Swaps in a minibinder against 4a-hydroxytetrahydrobiopterin dehydratase

Target sequence: MFVRFIVLLLVSFNQGFAKTCKLSEAELSQALPHLEAAGWALTETGDAIERIFTFSDSNEAFGFMTRCALKAESINHHPKWSNVYNRVAVTLTTHDVGGLSNLDLNMAVFMVELAG

Starting binder: SAEEDEIDFLAMMGRAIMKEIRRRGMSEADLDRLFREVAKLATPEMVENTIRGAKRAIARLEREAPGDPRIKPIKELLGVLRRIRAQSRKLAAQ

All structures and binding effects here are model predictions, and experiments might show something different.

1. How does Leu41Ala alter the way the binder recognises the target? Prediction: recognition worsens. Leu41, in the binder's second helix, rests against target Arg4, Val7 and His34, whereas alanine only grazes Val7. Among other shifts, the salt bridge from binder Lys19 to target Glu113 disappears. A methyl group is probably too small to fill leucine's place. The starting binder remains the template, the best design so far, on which the next swap is made.

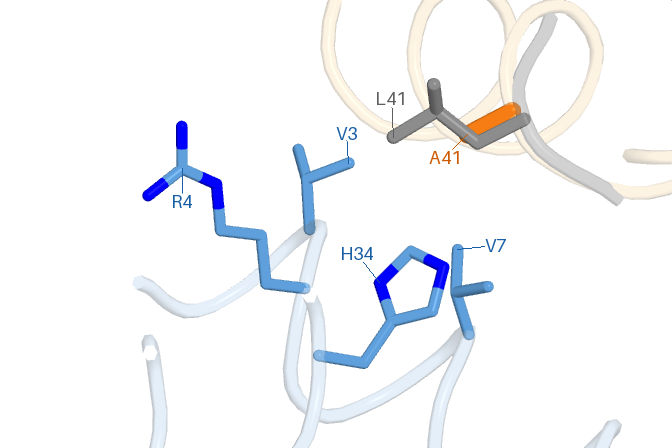
Leu41Ala beside target Val3, Arg4, Val7 and His34, with the old side chain gray, the new one orange and the target's residues blue. These views use one predicted model apiece and draw its polar contacts as dashes; the description keeps to bonds found in a majority of the models.

2. Is the Lys19Asn variant a weaker or stronger partner for the target? Prediction: weaker, it appears. Lys19, in the binder's first helix, forms a salt bridge with target Glu113. Asparagine is shorter and uncharged and makes no lasting contact, so the lost charge pair is the likely cost. The template keeps lysine.

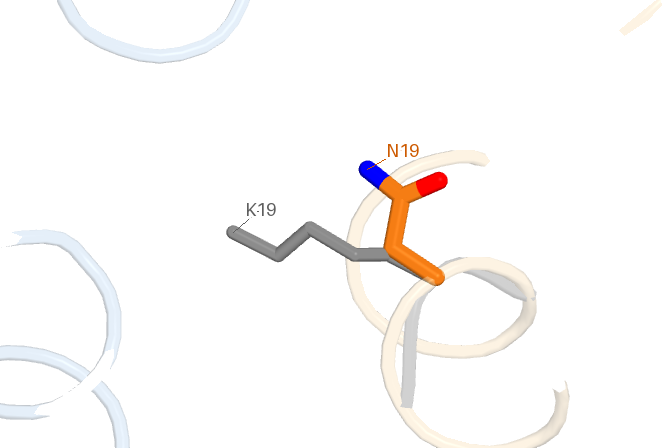
Lys19Asn, with the old binder laid onto the new pose and no target residue close enough to draw.

3. Does Ile17Val improve binding to the target? Prediction: no, it's roughly neutral. Ile17, in the first helix, meets target Ile6 and Leu9. Valine, one carbon smaller, keeps only Ile6, which suggests that the reach to Leu9 adds little from this position. Isoleucine stays.

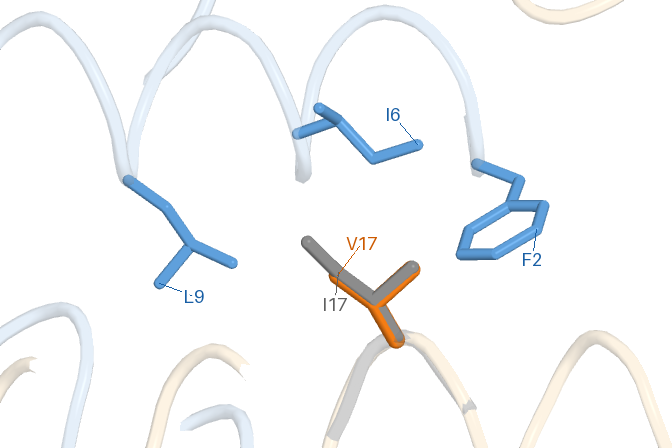
Ile17Val with target Phe2, Ile6 and Leu9.

4. Weaker or stronger: the binder with Met46Gln? Prediction: stronger. Met46, in the third helix, lies against target Leu10, Val11, Asn14 and Gln30, and its backbone hydrogen-bonds to Asn14. Glutamine gives up Leu10 and Val11 but keeps both interactions with Asn14 and adds a hydrogen bond to Gln30. An amide of similar length seems to suit these polar neighbours better than methionine does. This variant becomes the template.

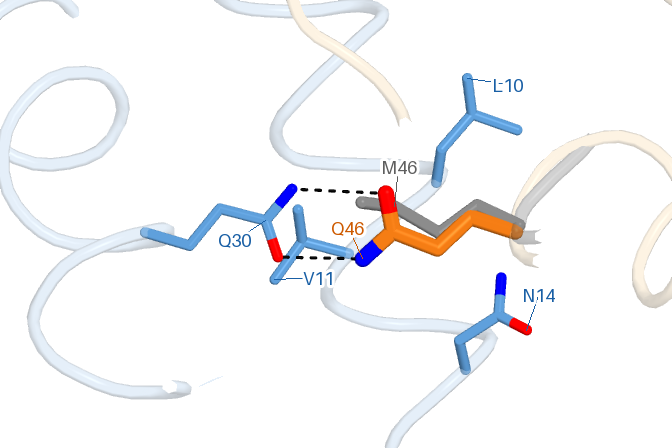
Met46Gln with target Leu10, Val11, Asn14 and Gln30.

5. What does Gln46Ala do to recognition of the target? Prediction: recognition worsens. The backbone hydrogen bond to target Asn14 survives, but alanine neither nestles against that residue nor bonds to Gln30. The glutamine side chain itself therefore seems to contribute, and it is retained.

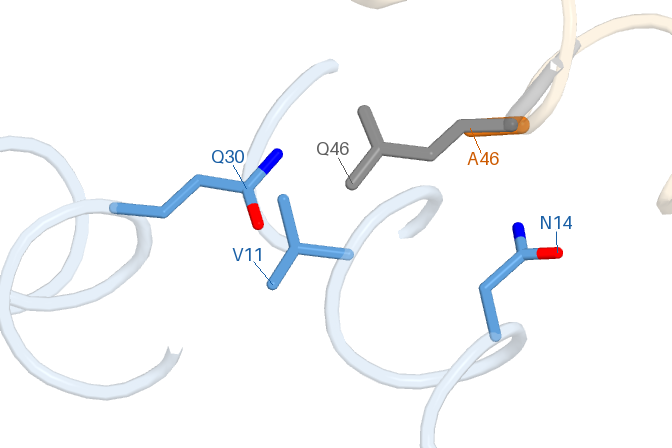
Gln46Ala with target Val11, Asn14 and Gln30.

6. Is the Glu6Ala variant a weaker or stronger partner? Prediction: weaker, it seems. Glu6, in the first helix, lies along target Phe13 and Phe17, and alanine reaches only Phe17. Binder Phe9 also loses target Asn106, and the Lys19 salt bridge goes. Although glutamate is charged, its unbranched stem can lie against aromatic rings, and it may help seat the whole helix. Glu6 stays.

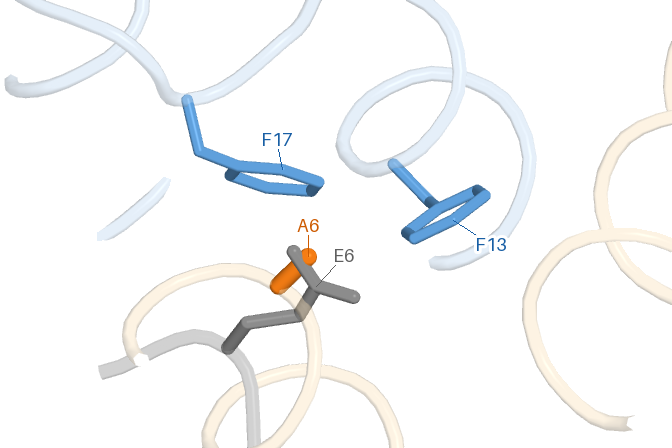
Glu6Ala with target Phe13 and Phe17.

7. Does Arg24Gln improve binding? Prediction: no, it makes little difference. Arg24, late in the first helix, leans on target Phe2, which the shorter glutamine only brushes. Binder Ile21, Met26 and Leu34 also cover that ring, perhaps making arginine's share dispensable. The template is unchanged.

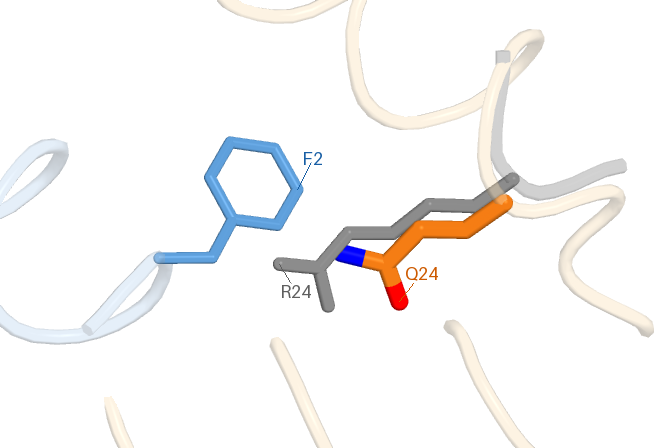
Arg24Gln with target Phe2.

8. Weaker or stronger: the binder carrying Glu20Gly? Prediction: stronger. Glu20, in the first helix, sits against target Phe2, and glycine leaves only a faint contact. The contacts do not explain the gain, especially as glycine usually destabilises helices. One possibility is that a carboxylate is unwelcome beside this hydrophobic ring. Gly20 joins Gln46 in the template.

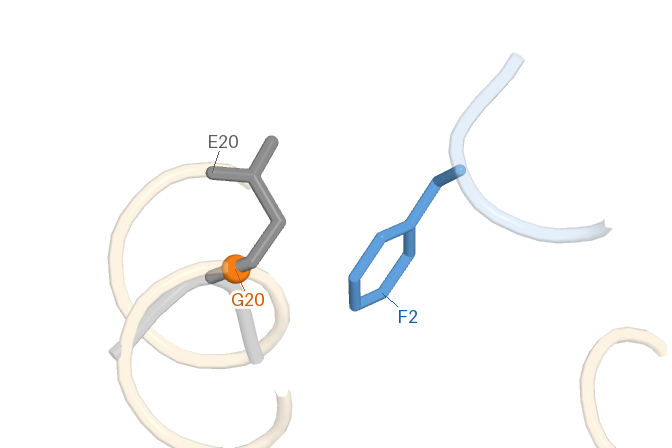
Glu20Gly with target Phe2.

9. How does Ala2Trp change the way the binder recognises the target? Prediction: recognition improves. At the start of the first helix, both residues touch Phe17 and Ala18 in a target loop. Tryptophan's broad ring probably buries more of this nonpolar surface, enough to outweigh binder Asp5 easing away from Phe17. Trp2 is carried forward.

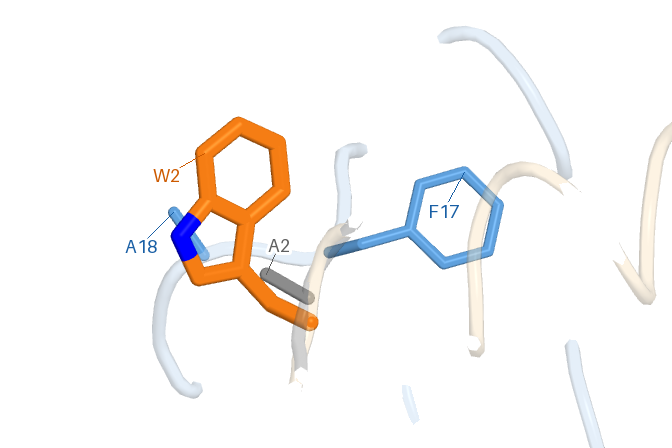
Ala2Trp with target Phe17 and Ala18.

10. Is the Glu6Val variant a weaker or stronger partner for the target? Prediction: much weaker, it appears. Valine touches target Phe13 and Phe17 just as glutamate does. However, binder Phe9, a helical turn away, loses target Leu9, Asn106 and Val109, while binder Ala16 picks up target Phe5. Valine branches next to the backbone, which is awkward in a helix and may shift how this one lies. The template keeps Glu6.

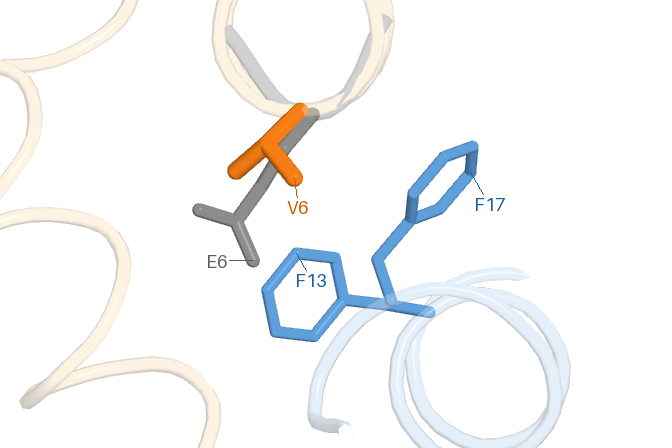
Glu6Val with target Phe13 and Phe17, the old binder laid onto the new pose.

11. Does Phe9Leu improve binding to the target? Prediction: no, it makes binding far worse. Phe9, in the first helix, fits among target Leu9, Ser12, Phe13, Phe17, Asn106 and Val109. Leucine holds on to only Phe13 and Phe17, and a new contact between binder Met12 and target Val109 does not make up the loss. The pocket seems to need the span of an aromatic ring, so Phe9 stays.

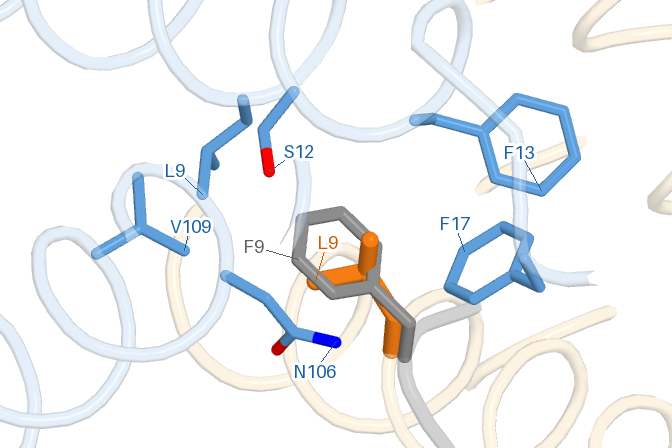
Phe9Leu with target Leu9, Ser12, Phe13, Phe17, Asn106 and Val109.

12. Weaker or stronger: the binder with Asp5Pro? Prediction: much weaker. Asp5, early in the first helix, only skims target Phe17, Ser74 and Ile75. Proline settles against Phe17, but binder Trp2 loses its hold on that ring. Proline is rigid and lacks a backbone NH, so it may distort the turn that positions the tryptophan. Aspartate is kept.

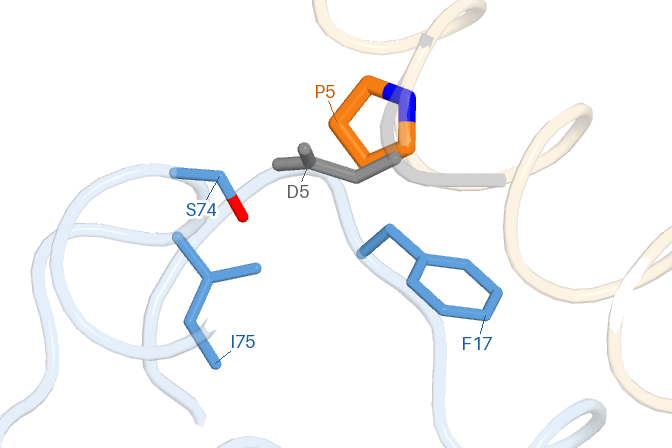
Asp5Pro with target Phe17, Ser74 and Ile75.

13. How does Leu41Lys alter recognition of the target? Prediction: recognition worsens sharply. The template's leucine touches target Val7 and His34. Lysine keeps Val7, trades His34 for Val3 and brings a positive charge close to target Arg4. Contacts along the first helix also rearrange, and a new salt bridge from binder Arg15 to target Glu113 does not rescue the variant. Repulsion beside a nonpolar patch is a plausible cause. Leu41 stays.

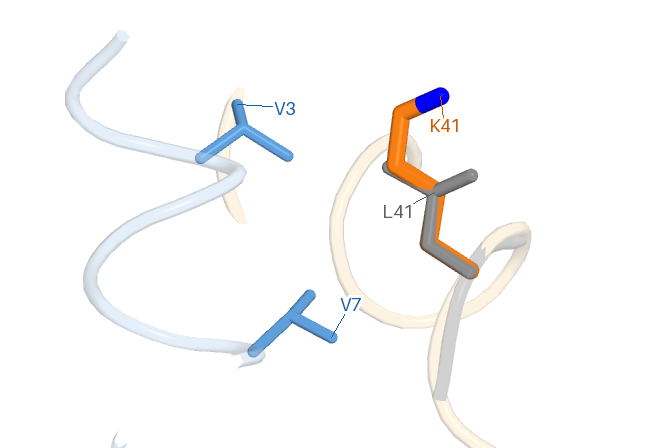
Leu41Lys with target Val3 and Val7, the old binder laid onto the new pose.

14. Is the Arg52Glu variant a weaker or stronger partner? Prediction: apparently neither. At this third-helix position, neither side chain makes a persistent contact with the target, which probably explains why even a charge reversal passes unnoticed. The template keeps arginine.

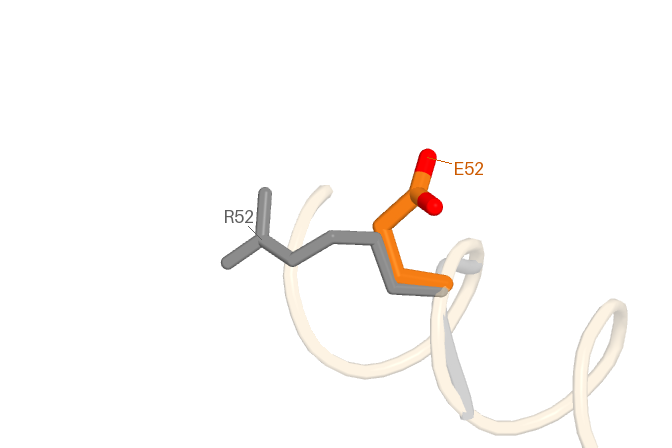
Arg52Glu, with no target residue close enough to draw.

15. Does Arg24Gln improve binding now that the template carries Trp2 and Gly20? Prediction: no, it's again roughly neutral. As before, glutamine loosens the contact with target Phe2. Removing the nearby Glu20 side chain does not seem to have made arginine more important, though Arg24 remains in the template.

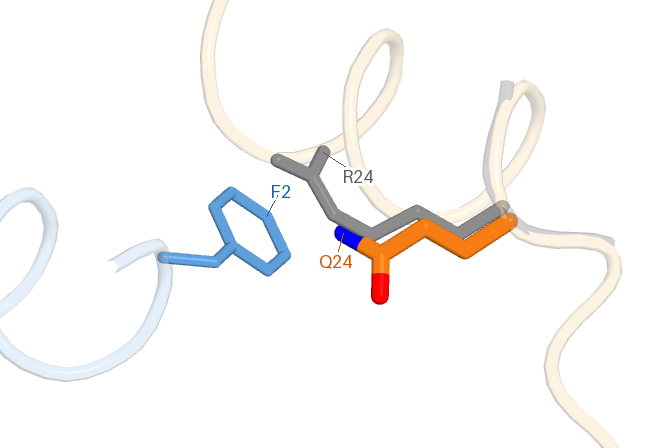
Arg24Gln in the updated template, with target Phe2.

16. Weaker or stronger: the binder with Asp5Trp? Prediction: much weaker. Where aspartate makes only glancing contacts, tryptophan presses against target Ser74 and Ile75 and hydrogen-bonds to the backbone of Ser74. These added contacts do not account for the decline. Both this swap and proline remove a negative charge near the helix's amino end, where such charges are often stabilising, so that loss may matter. Asp5 stays.

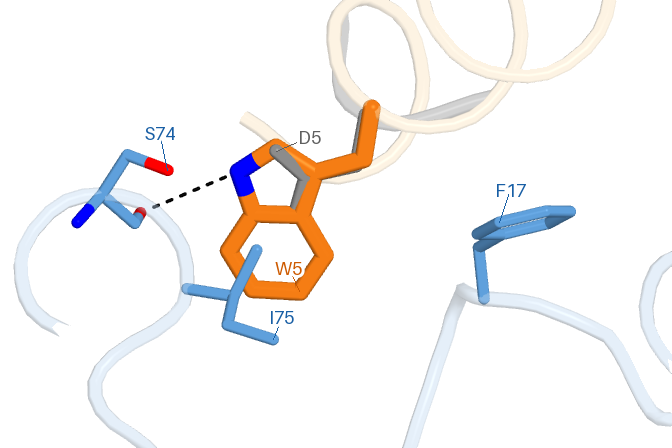
Asp5Trp with target Phe17, Ser74 and Ile75.

17. What does Glu6Ile do to the way the binder recognises the target? Prediction: recognition worsens greatly. Like valine, isoleucine preserves the contacts with target Phe13 and Phe17 while binder Phe9 loses target Leu9, Asn106 and Val109. Both residues branch beside the backbone, which supports the idea that this shape unseats Phe9. Since alanine also fares worse, glutamate's length or charge probably helps too, and it is retained.

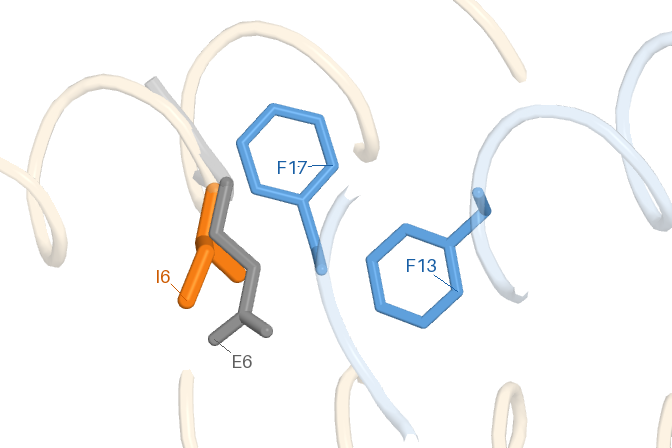
Glu6Ile with target Phe13 and Phe17, the old binder laid onto the new pose.

18. Is the Arg24Met variant a weaker or stronger partner for the target? Prediction: neither, it seems. Methionine lies against target Phe2 as arginine does, but without the charge. With charged, polar and nonpolar side chains all faring alike, this position appears tolerant. The template is unchanged.

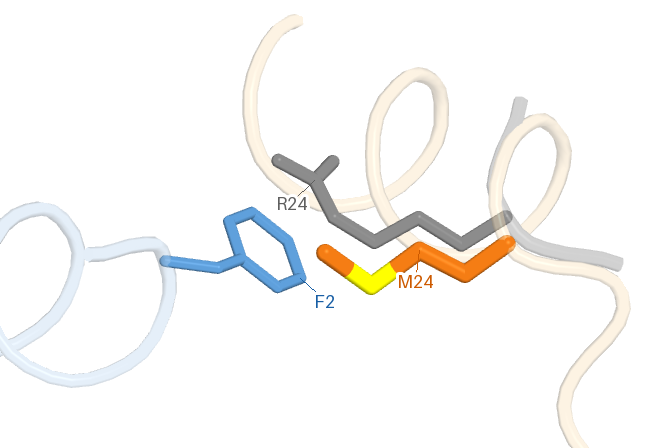
Arg24Met with target Phe2.

The best design carries Ala2Trp + Glu20Gly + Met46Gln. It is predicted to bind far better than the starting binder, and its interface is modelled with confidence.

Final binder: SWEEDEIDFLAMMGRAIMKGIRRRGMSEADLDRLFREVAKLATPEQVENTIRGAKRAIARLEREAPGDPRIKPIKELLGVLRRIRAQSRKLAAQ

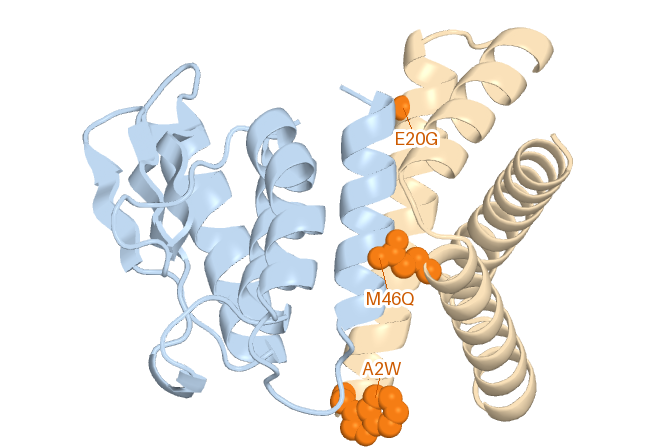
The whole final complex, with the target pale blue, the binder pale orange and the side chains that differ from the start as orange spheres.

For this target, the predictions favor a largely hydrophobic interface with a few well-placed polar partners. Binder position 9 needs an aromatic ring spanning the pocket around target Phe13, Phe17 and Val109, and position 2 benefits from a large ring over target Phe17 and Ala18. Position 41 suits a nonpolar side chain of leucine's size against target Val7. The favored polar partners are lysine at 19 for target Glu113 and glutamine at 46 for target Asn14 and Gln30. Positions 5 and 6 do best with their original aspartate and glutamate, and position 20 prefers glycine to glutamate. Positions 17, 24 and 52 tolerate the swaps tried.

The predictions argue against shortening the side chains at binder positions 6, 9, 19, 41 and 46, and against placing a positive charge at 41, near target Arg4. They also disfavor proline or tryptophan at 5 and valine or isoleucine at 6, even though these keep or add contacts of their own.